Tuning a minibinder against a bacterial CBS domain protein

The target is a bacterial CBS domain-containing protein: MNGHNRKISTIVKDQYLVKLRPTDTVQAACLRMCEQGVGAVLVTDSLRHLKGIFTGRDAVRLISTGNNPAETLLEDAMTRNPDTVAPDQQAVEALHMMCDGGYRHLPVIEDGKVVGVLSRRDFKGLELDKFEDRQSLWERIC

The starting design is a 66-residue minibinder: MSSFKKTLLLIIEILRIEGMKVKVKIDTDGKKVSLTTDFSSPNEAVKDKELKKFVDFFQKYAKYLN

A model of the two together, with the target as the first chain:
């Protein structure tokens, strides 16, 4: 595999991005994640500005407190002000951020607008091999 | 509470999509339903307080399903 130093833009180039509004419900977000086979949705305004991210881990947190996901709005349950990356950065840089911050997902922002989202599943074995002196970075992120 | 149960199952599927090995275990005669994580290491379930709370919550609701 000769592409182990991929740019983030390569990963998100043709990505179908699950975007929802702050006024959509947690239940709707969970349904969209299952339908599209993804672990996160981006919460955006009508101009594609990022308001937050809602992940499977956020859903776990919400439902474990007994809140009703059909009546909870994303703006009240999402992670606000998530760390982000730019498309011209290297994929391995995003992996470092995920490891250090414990993130499984990072939004990709270009010119103030959402253009993609990285997931743990997007990284190839060669990018993970750069952390060989650490036992399984993914086990620590999870 | 079919809507609430639907969301619980959706969350389990989301966790599986993200590579977490989540098992639903039904104990003896279907009277106990439990959810455990088996993500290659039991240490991951212990380290994740939010996931542990979810497992505990799911087990409480599973009693209503029987």
């Amino acid at each position: 595999m000769n592409g182990h130093n991929r740019k983030i833009s390569t990963i998100v180039k043709d990505q179908y991005l699950v975007k929802l509004r702050p006024t959509d419900t947690v239940q709707a977000a969970c349904l969209r994640m299952c339908e599209q086979g993804v672990g996160a949705v981006l919460v955006t305004d009508s101009l594609r500005h990022l308001k937050g991210i809602f992940t499977g881990r956020d859903a776990v947190r919400l439902i474990s407190t007994g809140n009703n996901p059909a009546e909870t709005l994303l703006e009240d349950a999402m992670t606000r002000n998530p760390d982000t990356v730019a498309p011209d950065q290297q994929a391995v840089e995003a992996l470092h951020m995920m490891c250090d911050g414990g993130y499984r997902h990072l939004p990709v922002i270009e010119d103030g607008k959402v253009v993609g989202v990285l997931s743990r599943r997007d990284f190839k074995g060669l990018e993970l091999d750069k952390f060989e002196d650490r036992q399984s970075l993914w086990e620590r992120i999870c | 509470m079919s809507s609430f149960k639907k969301t619980l199952l959706l969350i389990i599927e989301i966790l599986r999509i993200e590579g977490m090995k989540v098992k639903v275990k039904i104990d003896t005669d279907g009277k106990k339903v439990s959810l455990t994580t088996d993500f290659s290491s039991p240490n991951e379930a212990v380290k994740d307080k939010e996931l542990k709370k979810f497992v505990d919550f799911f087990q409480k609701y599973a009693k209503y399903l029987n």

The site combines a hydrophobic patch on the target's helices (Cys30, Leu31, Met33, Cys34, Ala59, Val60 and Ile63) with the positively charged Arg57, Arg104 and Arg121. The binder lays its first helix across the patch and adds Phe54 and Phe57 from its third, while its Glu18 and Asp48 meet the arginines.

Everything said here about structure and binding comes from computational prediction, not measurement. Each mutant is built on the current lead, initially the starting design, and compared with it. Mutations always refer to the binder.

Is the Val24Ile/Gln59Lys mutant worse at binding than the starting design?

Result: No, the two are predicted to be comparable. Position 24, on the first strand, and position 59, on the third helix, make no lasting contact with the target before or after. The starting design remains the lead.

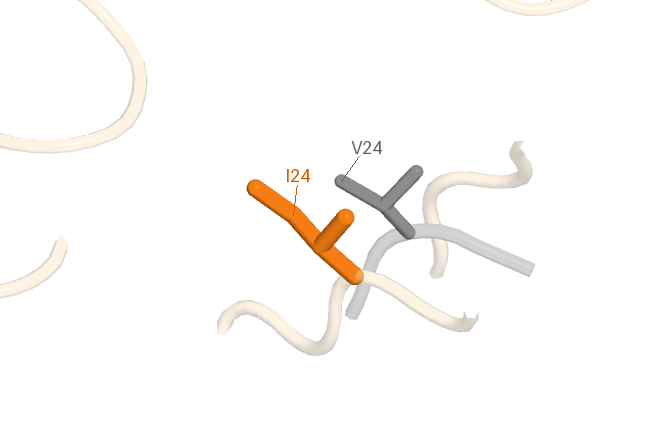
Val24Ile, with no target residue near enough to draw; close-ups show old side chains in gray, new ones in orange and target residues in blue. Dashes in these pictures mark polar contacts in a single prediction; only those that persist from model to model count as bonds in the text.

Does Ile17Met/Met20Arg/Glu44Lys improve the fit to the target?

Result: No, predicted binding worsens. Met17 gains a backbone hydrogen bond with the target's Arg121 but loses contact with its Val38. In a binder loop, Arg20 brings positive charge near the target's Arg57, and that repulsion may contribute to the loss.

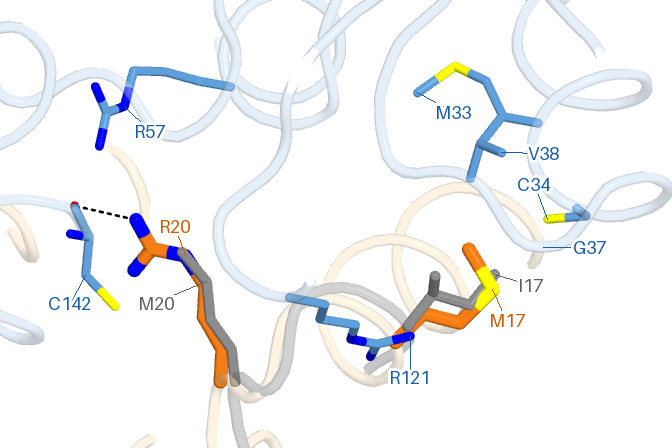
Ile17Met and Met20Arg, with target residues including Gly37, Val38, Arg57 and Arg121.

Does Leu10Ala/Ile17Leu push affinity up or down?

Result: Up, by prediction. In the first helix, Ala10 still reaches the target's Cys30, Leu31 and Cys34, while Leu17 keeps the target's Gly37 and gives up Val38. The binder's Ile11 now also meets the target's Cys30. A smaller residue at 10 may let the helix settle better, but neither mutation can be credited alone. Both are carried forward.

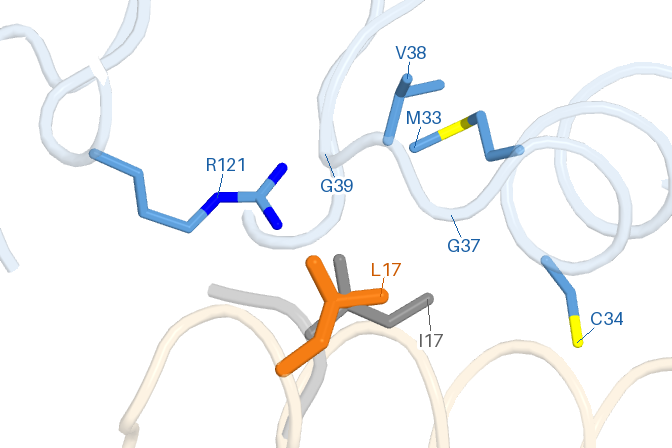
Ile17Leu, with target residues including Cys34, Gly37 and Val38.

Does Val24Ile/Ala62Phe bind more tightly than the current lead?

Result: No, modelled binding is essentially unchanged. Neither strand position 24 nor loop position 62 engages the target, even with a larger side chain. The lead stays as it is.

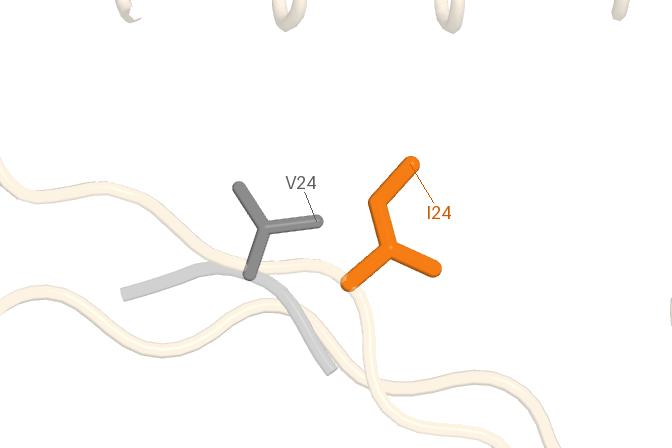
Val24Ile, with no target residue close enough to show.

Does Glu18Asp/Lys21Arg/Phe54Arg leave affinity intact?

Result: No, predicted affinity drops sharply, and the binder cannot be placed reliably. In the lead, Glu18 forms salt bridges with the target's Arg104 and Arg121, and Phe54 rests on the target's Val60 and Ile63. Aspartate may be too short for the first job, and arginine too polar for the second.

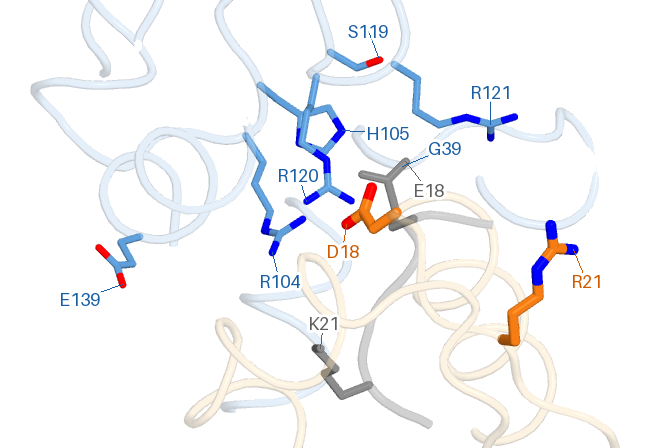
Glu18Asp and Lys21Arg, with target residues including Arg104, His105 and Arg121.

What is the effect of Val33His/Lys47Leu/Phe54Trp on binding?

Result: Unfavourable, as predicted binding suffers. Binder positions 33 and 47 stay off the interface, but Trp54 only grazes the target's Val60 and Ile63, where phenylalanine sat firmly. The binder shifts and its Asp48 loses the salt bridge to the target's Arg57, suggesting that the larger ring fits poorly.

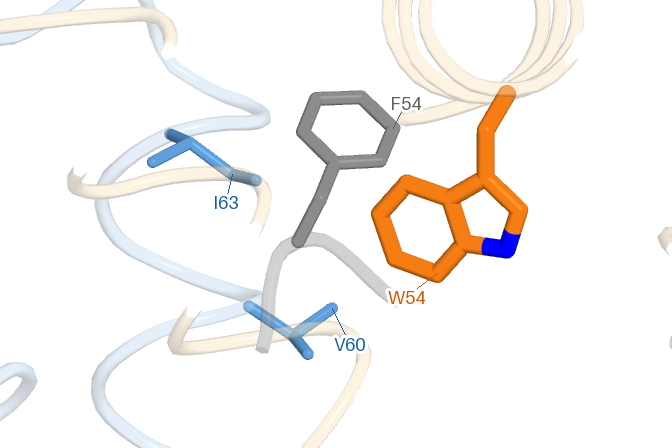
Phe54Trp beside the target's Val60 and Ile63, with the old binder laid onto the new pose.

Is Val24Ile/Ser34Glu/Asp48Glu worse at binding than the current lead?

Result: Yes, it is predicted to be worse. The strand mutations make no steady contact, but Glu48, in a loop, fails to keep aspartate's salt bridge to the target's Arg57. The binder moves, bringing its own Lys47 near that arginine. Side-chain length may matter here as well as charge.

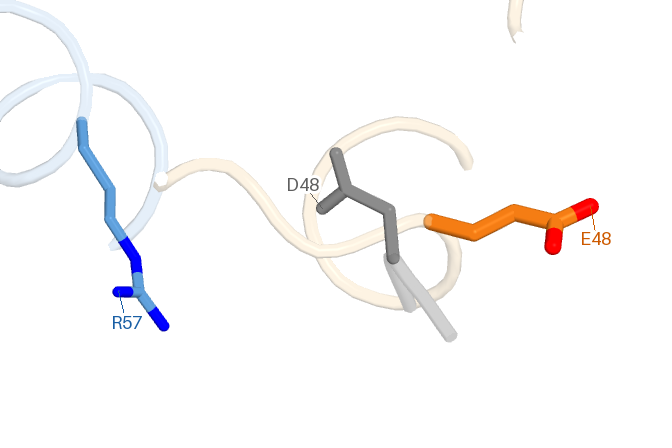
Asp48Glu and the target's Arg57.

Does Ile14Lys/Glu50Asn/Phe54Ile make the interface more complementary?

Result: No, computed binding is far worse, with no dependable pose. Lys14 puts a charge where isoleucine lay against the target's Cys30 and Met33. Asn50 removes the charge that paired with the target's Arg61, and Ile54 removes the ring from the hydrophobic patch. Any of these could be costly.

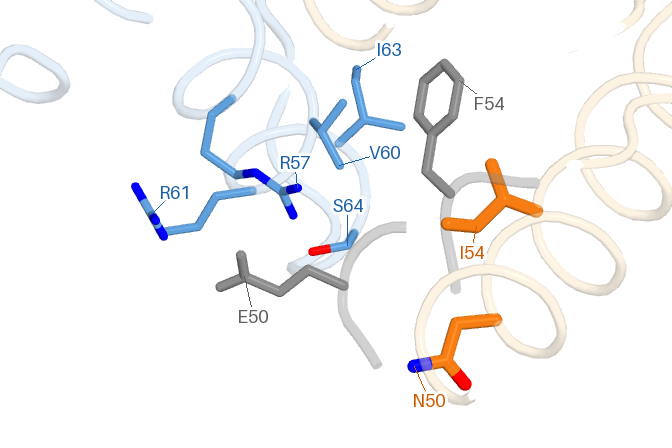
Phe54Ile and Glu50Asn laid onto the earlier design's pose, with target residues including Val60, Arg61 and Ile63.

Which way does Ser3Glu/Phe54Trp move affinity?

Result: Far down, in the prediction. Glu3 hydrogen bonds to the target's Gln27, but Trp54 leaves the target's Ile63 for Arg57 while keeping Val60. The pose shifts, and the binder's Leu8, Ala10 and Leu15 lose hydrophobic contacts. Extra bulk at 54 may be dislodging the first helix.

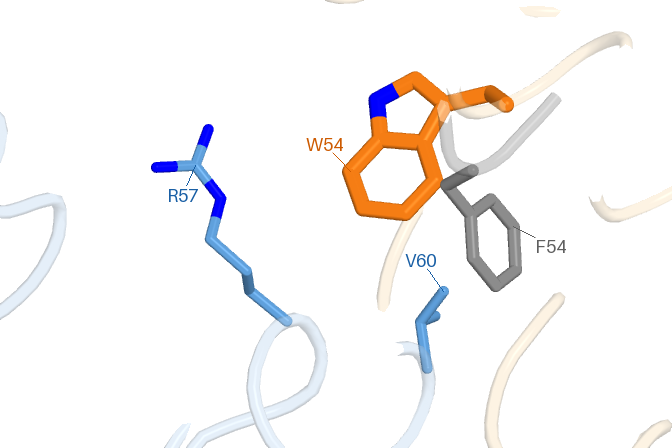
Phe54Trp beside the target's Arg57 and Val60, with the old binder laid onto the new pose.

Does Thr7Phe/Lys53Ser hold the target more tightly than the current lead?

Result: No, predicted binding is much weaker. Phe7 newly reaches the target's Val26 and Ile63 but gives up threonine's hydrogen bond to Gln27. The binder's Leu8 and Ile11 lose the target's Ile63, perhaps crowded out by the ring, and Ser53 only brushes the target's Ser64, which lysine lay against. One residue's gain can be its neighbours' loss.

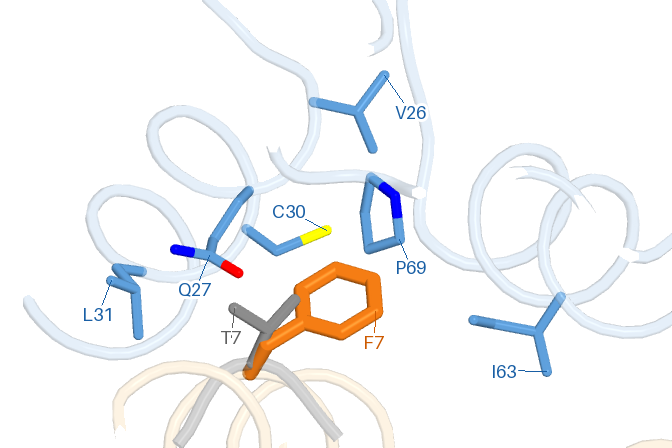
Thr7Phe, with target residues including Val26, Gln27, Ile63 and Pro69.

Does affinity survive Ala10Leu/Arg16Phe?

Result: No, modelled affinity falls steeply. Leu10 touches the same target residues as alanine, and binder position 16 has no steady partner either way, so the contacts do not explain the drop. It fits a preference for alanine at 10, but Arg16Phe could also be responsible.

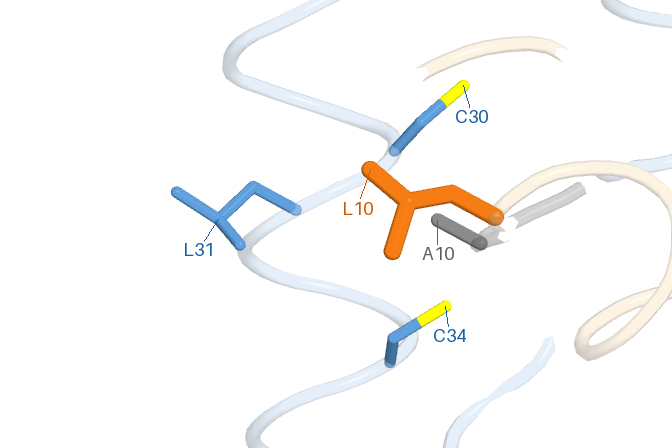
Ala10Leu with the target's Cys30, Leu31 and Cys34.

How does Ser3Glu/Leu51Ala/Lys63Pro affect binding?

Result: Very unfavourably, by prediction, and no trustworthy pose emerges. In the lead, Ser3 and Leu51 only skim the target and Lys63 has no steady contact, so the interface offers little explanation. Trimming a leucine from the third helix or stiffening a loop with proline might disturb the binder's own fold.

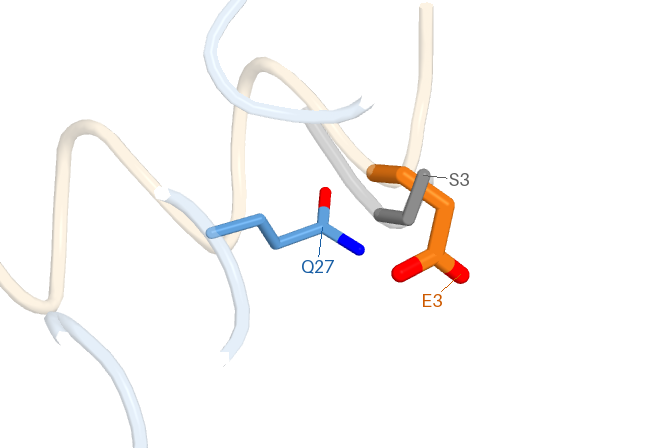
Ser3Glu and the target's Gln27.

Is Ser3Gln/Leu8Glu/Ala10Glu a poorer binder than the current lead?

Result: Yes, it is predicted to be far poorer, and its placement is uncertain. The lead's Leu8 covers the target's Ile63, and Ala10 faces the target's Cys30, Leu31 and Cys34. Glutamates would have to shed water against this nonpolar surface, a likely source of the penalty.

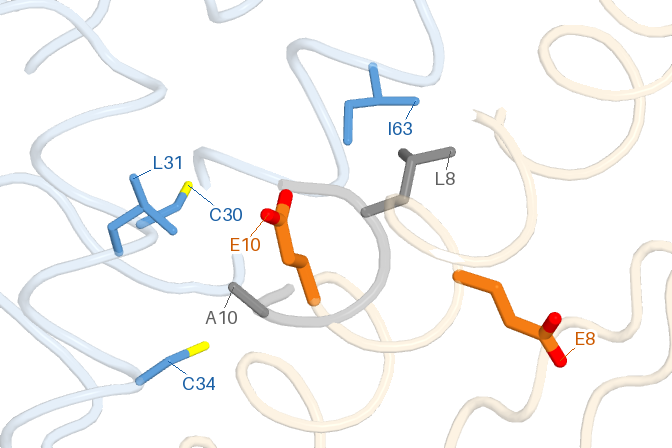
Ala10Glu and Leu8Glu with the target's Cys30, Leu31, Cys34 and Ile63.

Does Ile14Tyr/Leu15Asn/Leu51Trp improve the match to the target?

Result: No, predicted binding worsens greatly, with no reliable docking. Tyrosine and tryptophan add bulk where the binder faces the hydrophobic patch, and polar asparagine replaces the leucine lying on the target's Val60. Crowding and lost hydrophobic contact are both plausible causes.

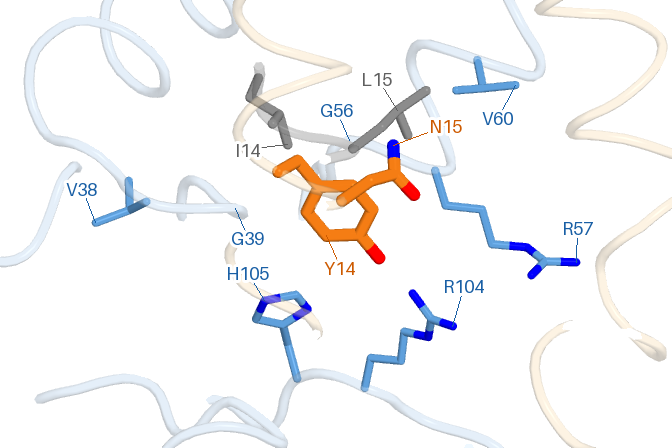
Ile14Tyr and Leu15Asn, with target residues including Val38, Gly56 and Val60.

Does Ser3Gln/Glu18Ser/Asp48Gln raise or lower affinity?

Result: It lowers predicted affinity a great deal, leaving no convincing pose. The binder loses the acidic partners for the target's Arg104 and Arg121 at position 18, and for Arg57 at position 48. These salt bridges probably help anchor it.

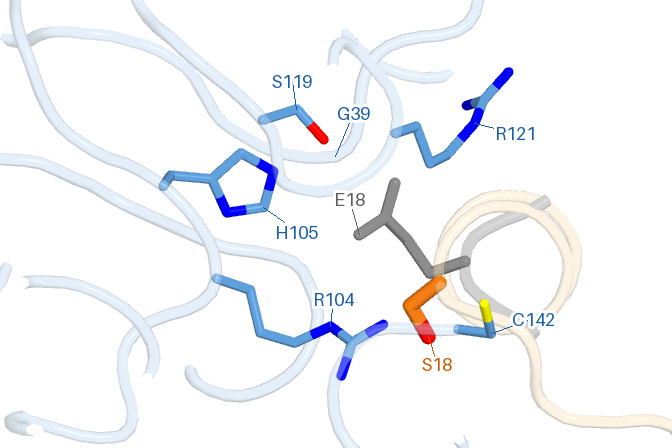
Glu18Ser, with target residues including Arg104, His105 and Arg121.

Does Ser3Glu/Lys52Gln/Ala62Phe bind more tightly than the current lead?

Result: Yes, it is predicted to bind more tightly. Glu3 only brushes the target's Gln27, as serine did, and Gln52 and Phe62 have no steady target contact. The binder's Leu51 now settles against the target's Val60, but the contacts do not reveal which mutation helps, or why. All three are carried forward.

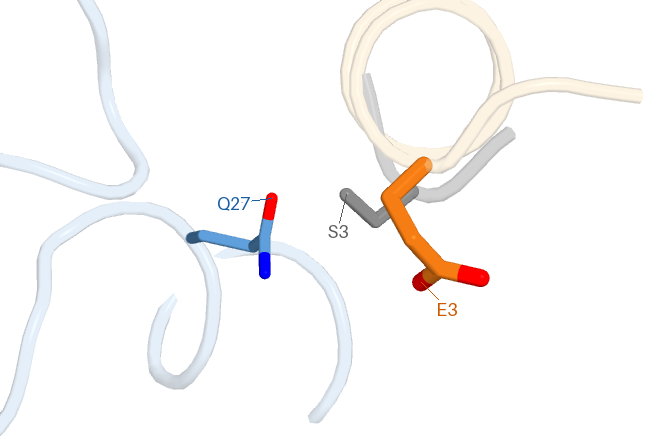
Ser3Glu beside the target's Gln27.

Does Val24Ile/Tyr61Val preserve affinity?

Result: No, computed affinity drops. Neither position engages the target, yet the binder's Phe4 loses the target's Ile63, while Thr7 gains packing against the target's Gln27. Tyr61, in the third helix, may support the interface indirectly.

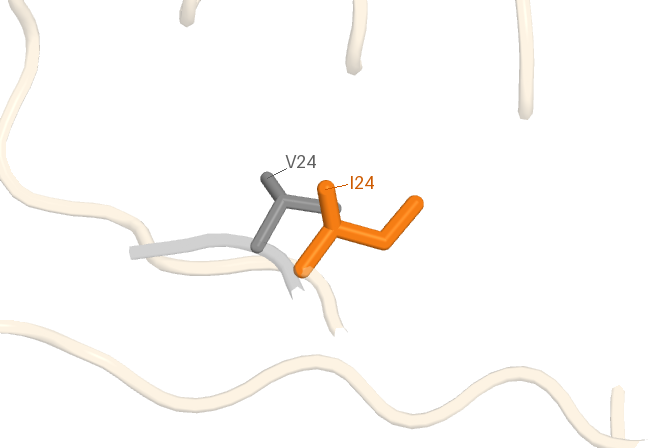
Val24Ile, with no target residue within drawing range.

What does Phe4Asn/Phe54Thr do to binding?

Result: Predicted binding suffers badly, and the pose becomes unreliable. The lead's Phe4 covers the target's Ile63 and Pro69, and Phe54 covers the target's Val60 and Ile63. Small polar side chains probably cannot replace that hydrophobic surface.

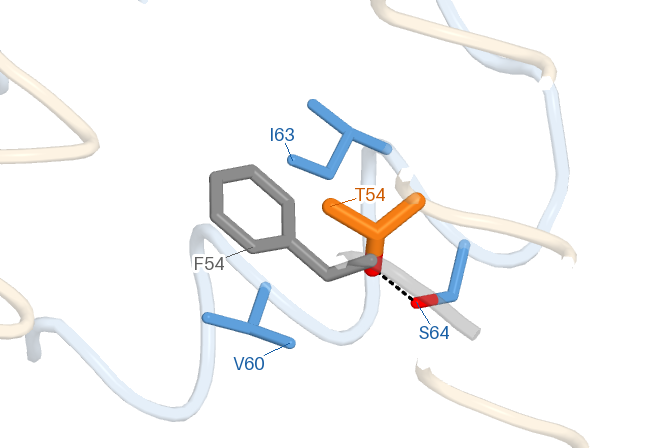
Phe54Thr with the target's Val60, Ile63 and Ser64.

Is Val24Ile/Phe54Trp worse at binding than the current lead?

Result: Yes, far worse by prediction, with no secure placement. Val24Ile appeared earlier in mutants that made no difference, so suspicion falls on Trp54, which seems too large for phenylalanine's place against the target's Val60 and Ile63.

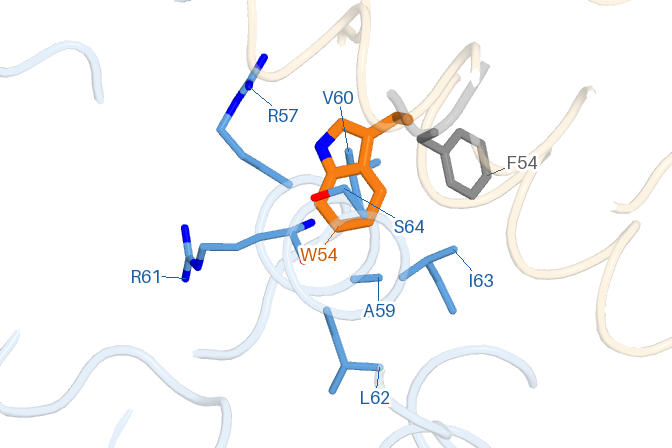
Phe54Trp laid onto the earlier design's pose, with target residues including Val60, Ile63 and Ser64.

The best design overall carries Ser3Glu/Leu10Ala/Ile17Leu/Lys52Gln/Ala62Phe. Its interface is modelled with confidence, and it is predicted to bind far better than the start.

Its sequence is: MSEFKKTLLAIIEILRLEGMKVKVKIDTDGKKVSLTTDFSSPNEAVKDKELQKFVDFFQKYFKYLN

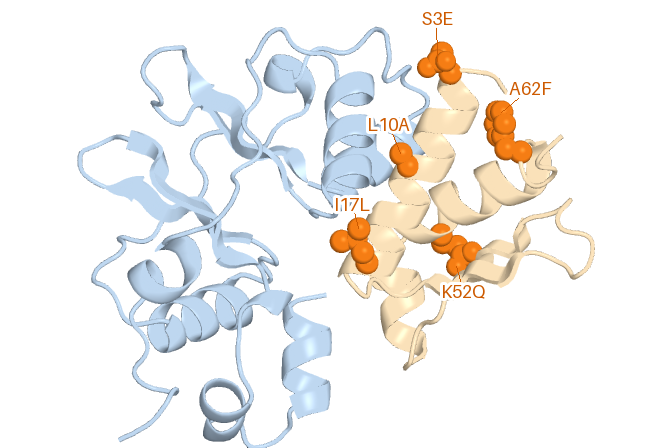
The final complex, with the target in pale blue, the binder in pale orange and side chains that differ from the start as orange spheres.

For this target, the predictions favour a binder helix with a hydrophobic face: Phe4, Leu8, Ile11, Ile14 and Leu15 spread over the target's Cys30, Met33, Val60 and Ile63. The best version also has a small alanine at 10, leucine at 17, and Thr7 hydrogen bonding to the target's Gln27. From the third helix, Leu51, Phe54 and Phe57 extend the cover. Phenylalanine looks especially well suited to 54, since every mutant replacing it fares worse, though always alongside other mutations.

Around that patch, the predictions favour acidic binder residues of suitable reach: glutamate at 18 for the target's Arg104, His105 and Arg121, and aspartate at 48 for its Arg57. They argue against new charged or polar residues on the hydrophobic face, bulkier side chains at binder positions 7, 14 and 54, and positive charge near the target's Arg57. Even positions away from the interface deserve care, because mutations there can also move predicted binding.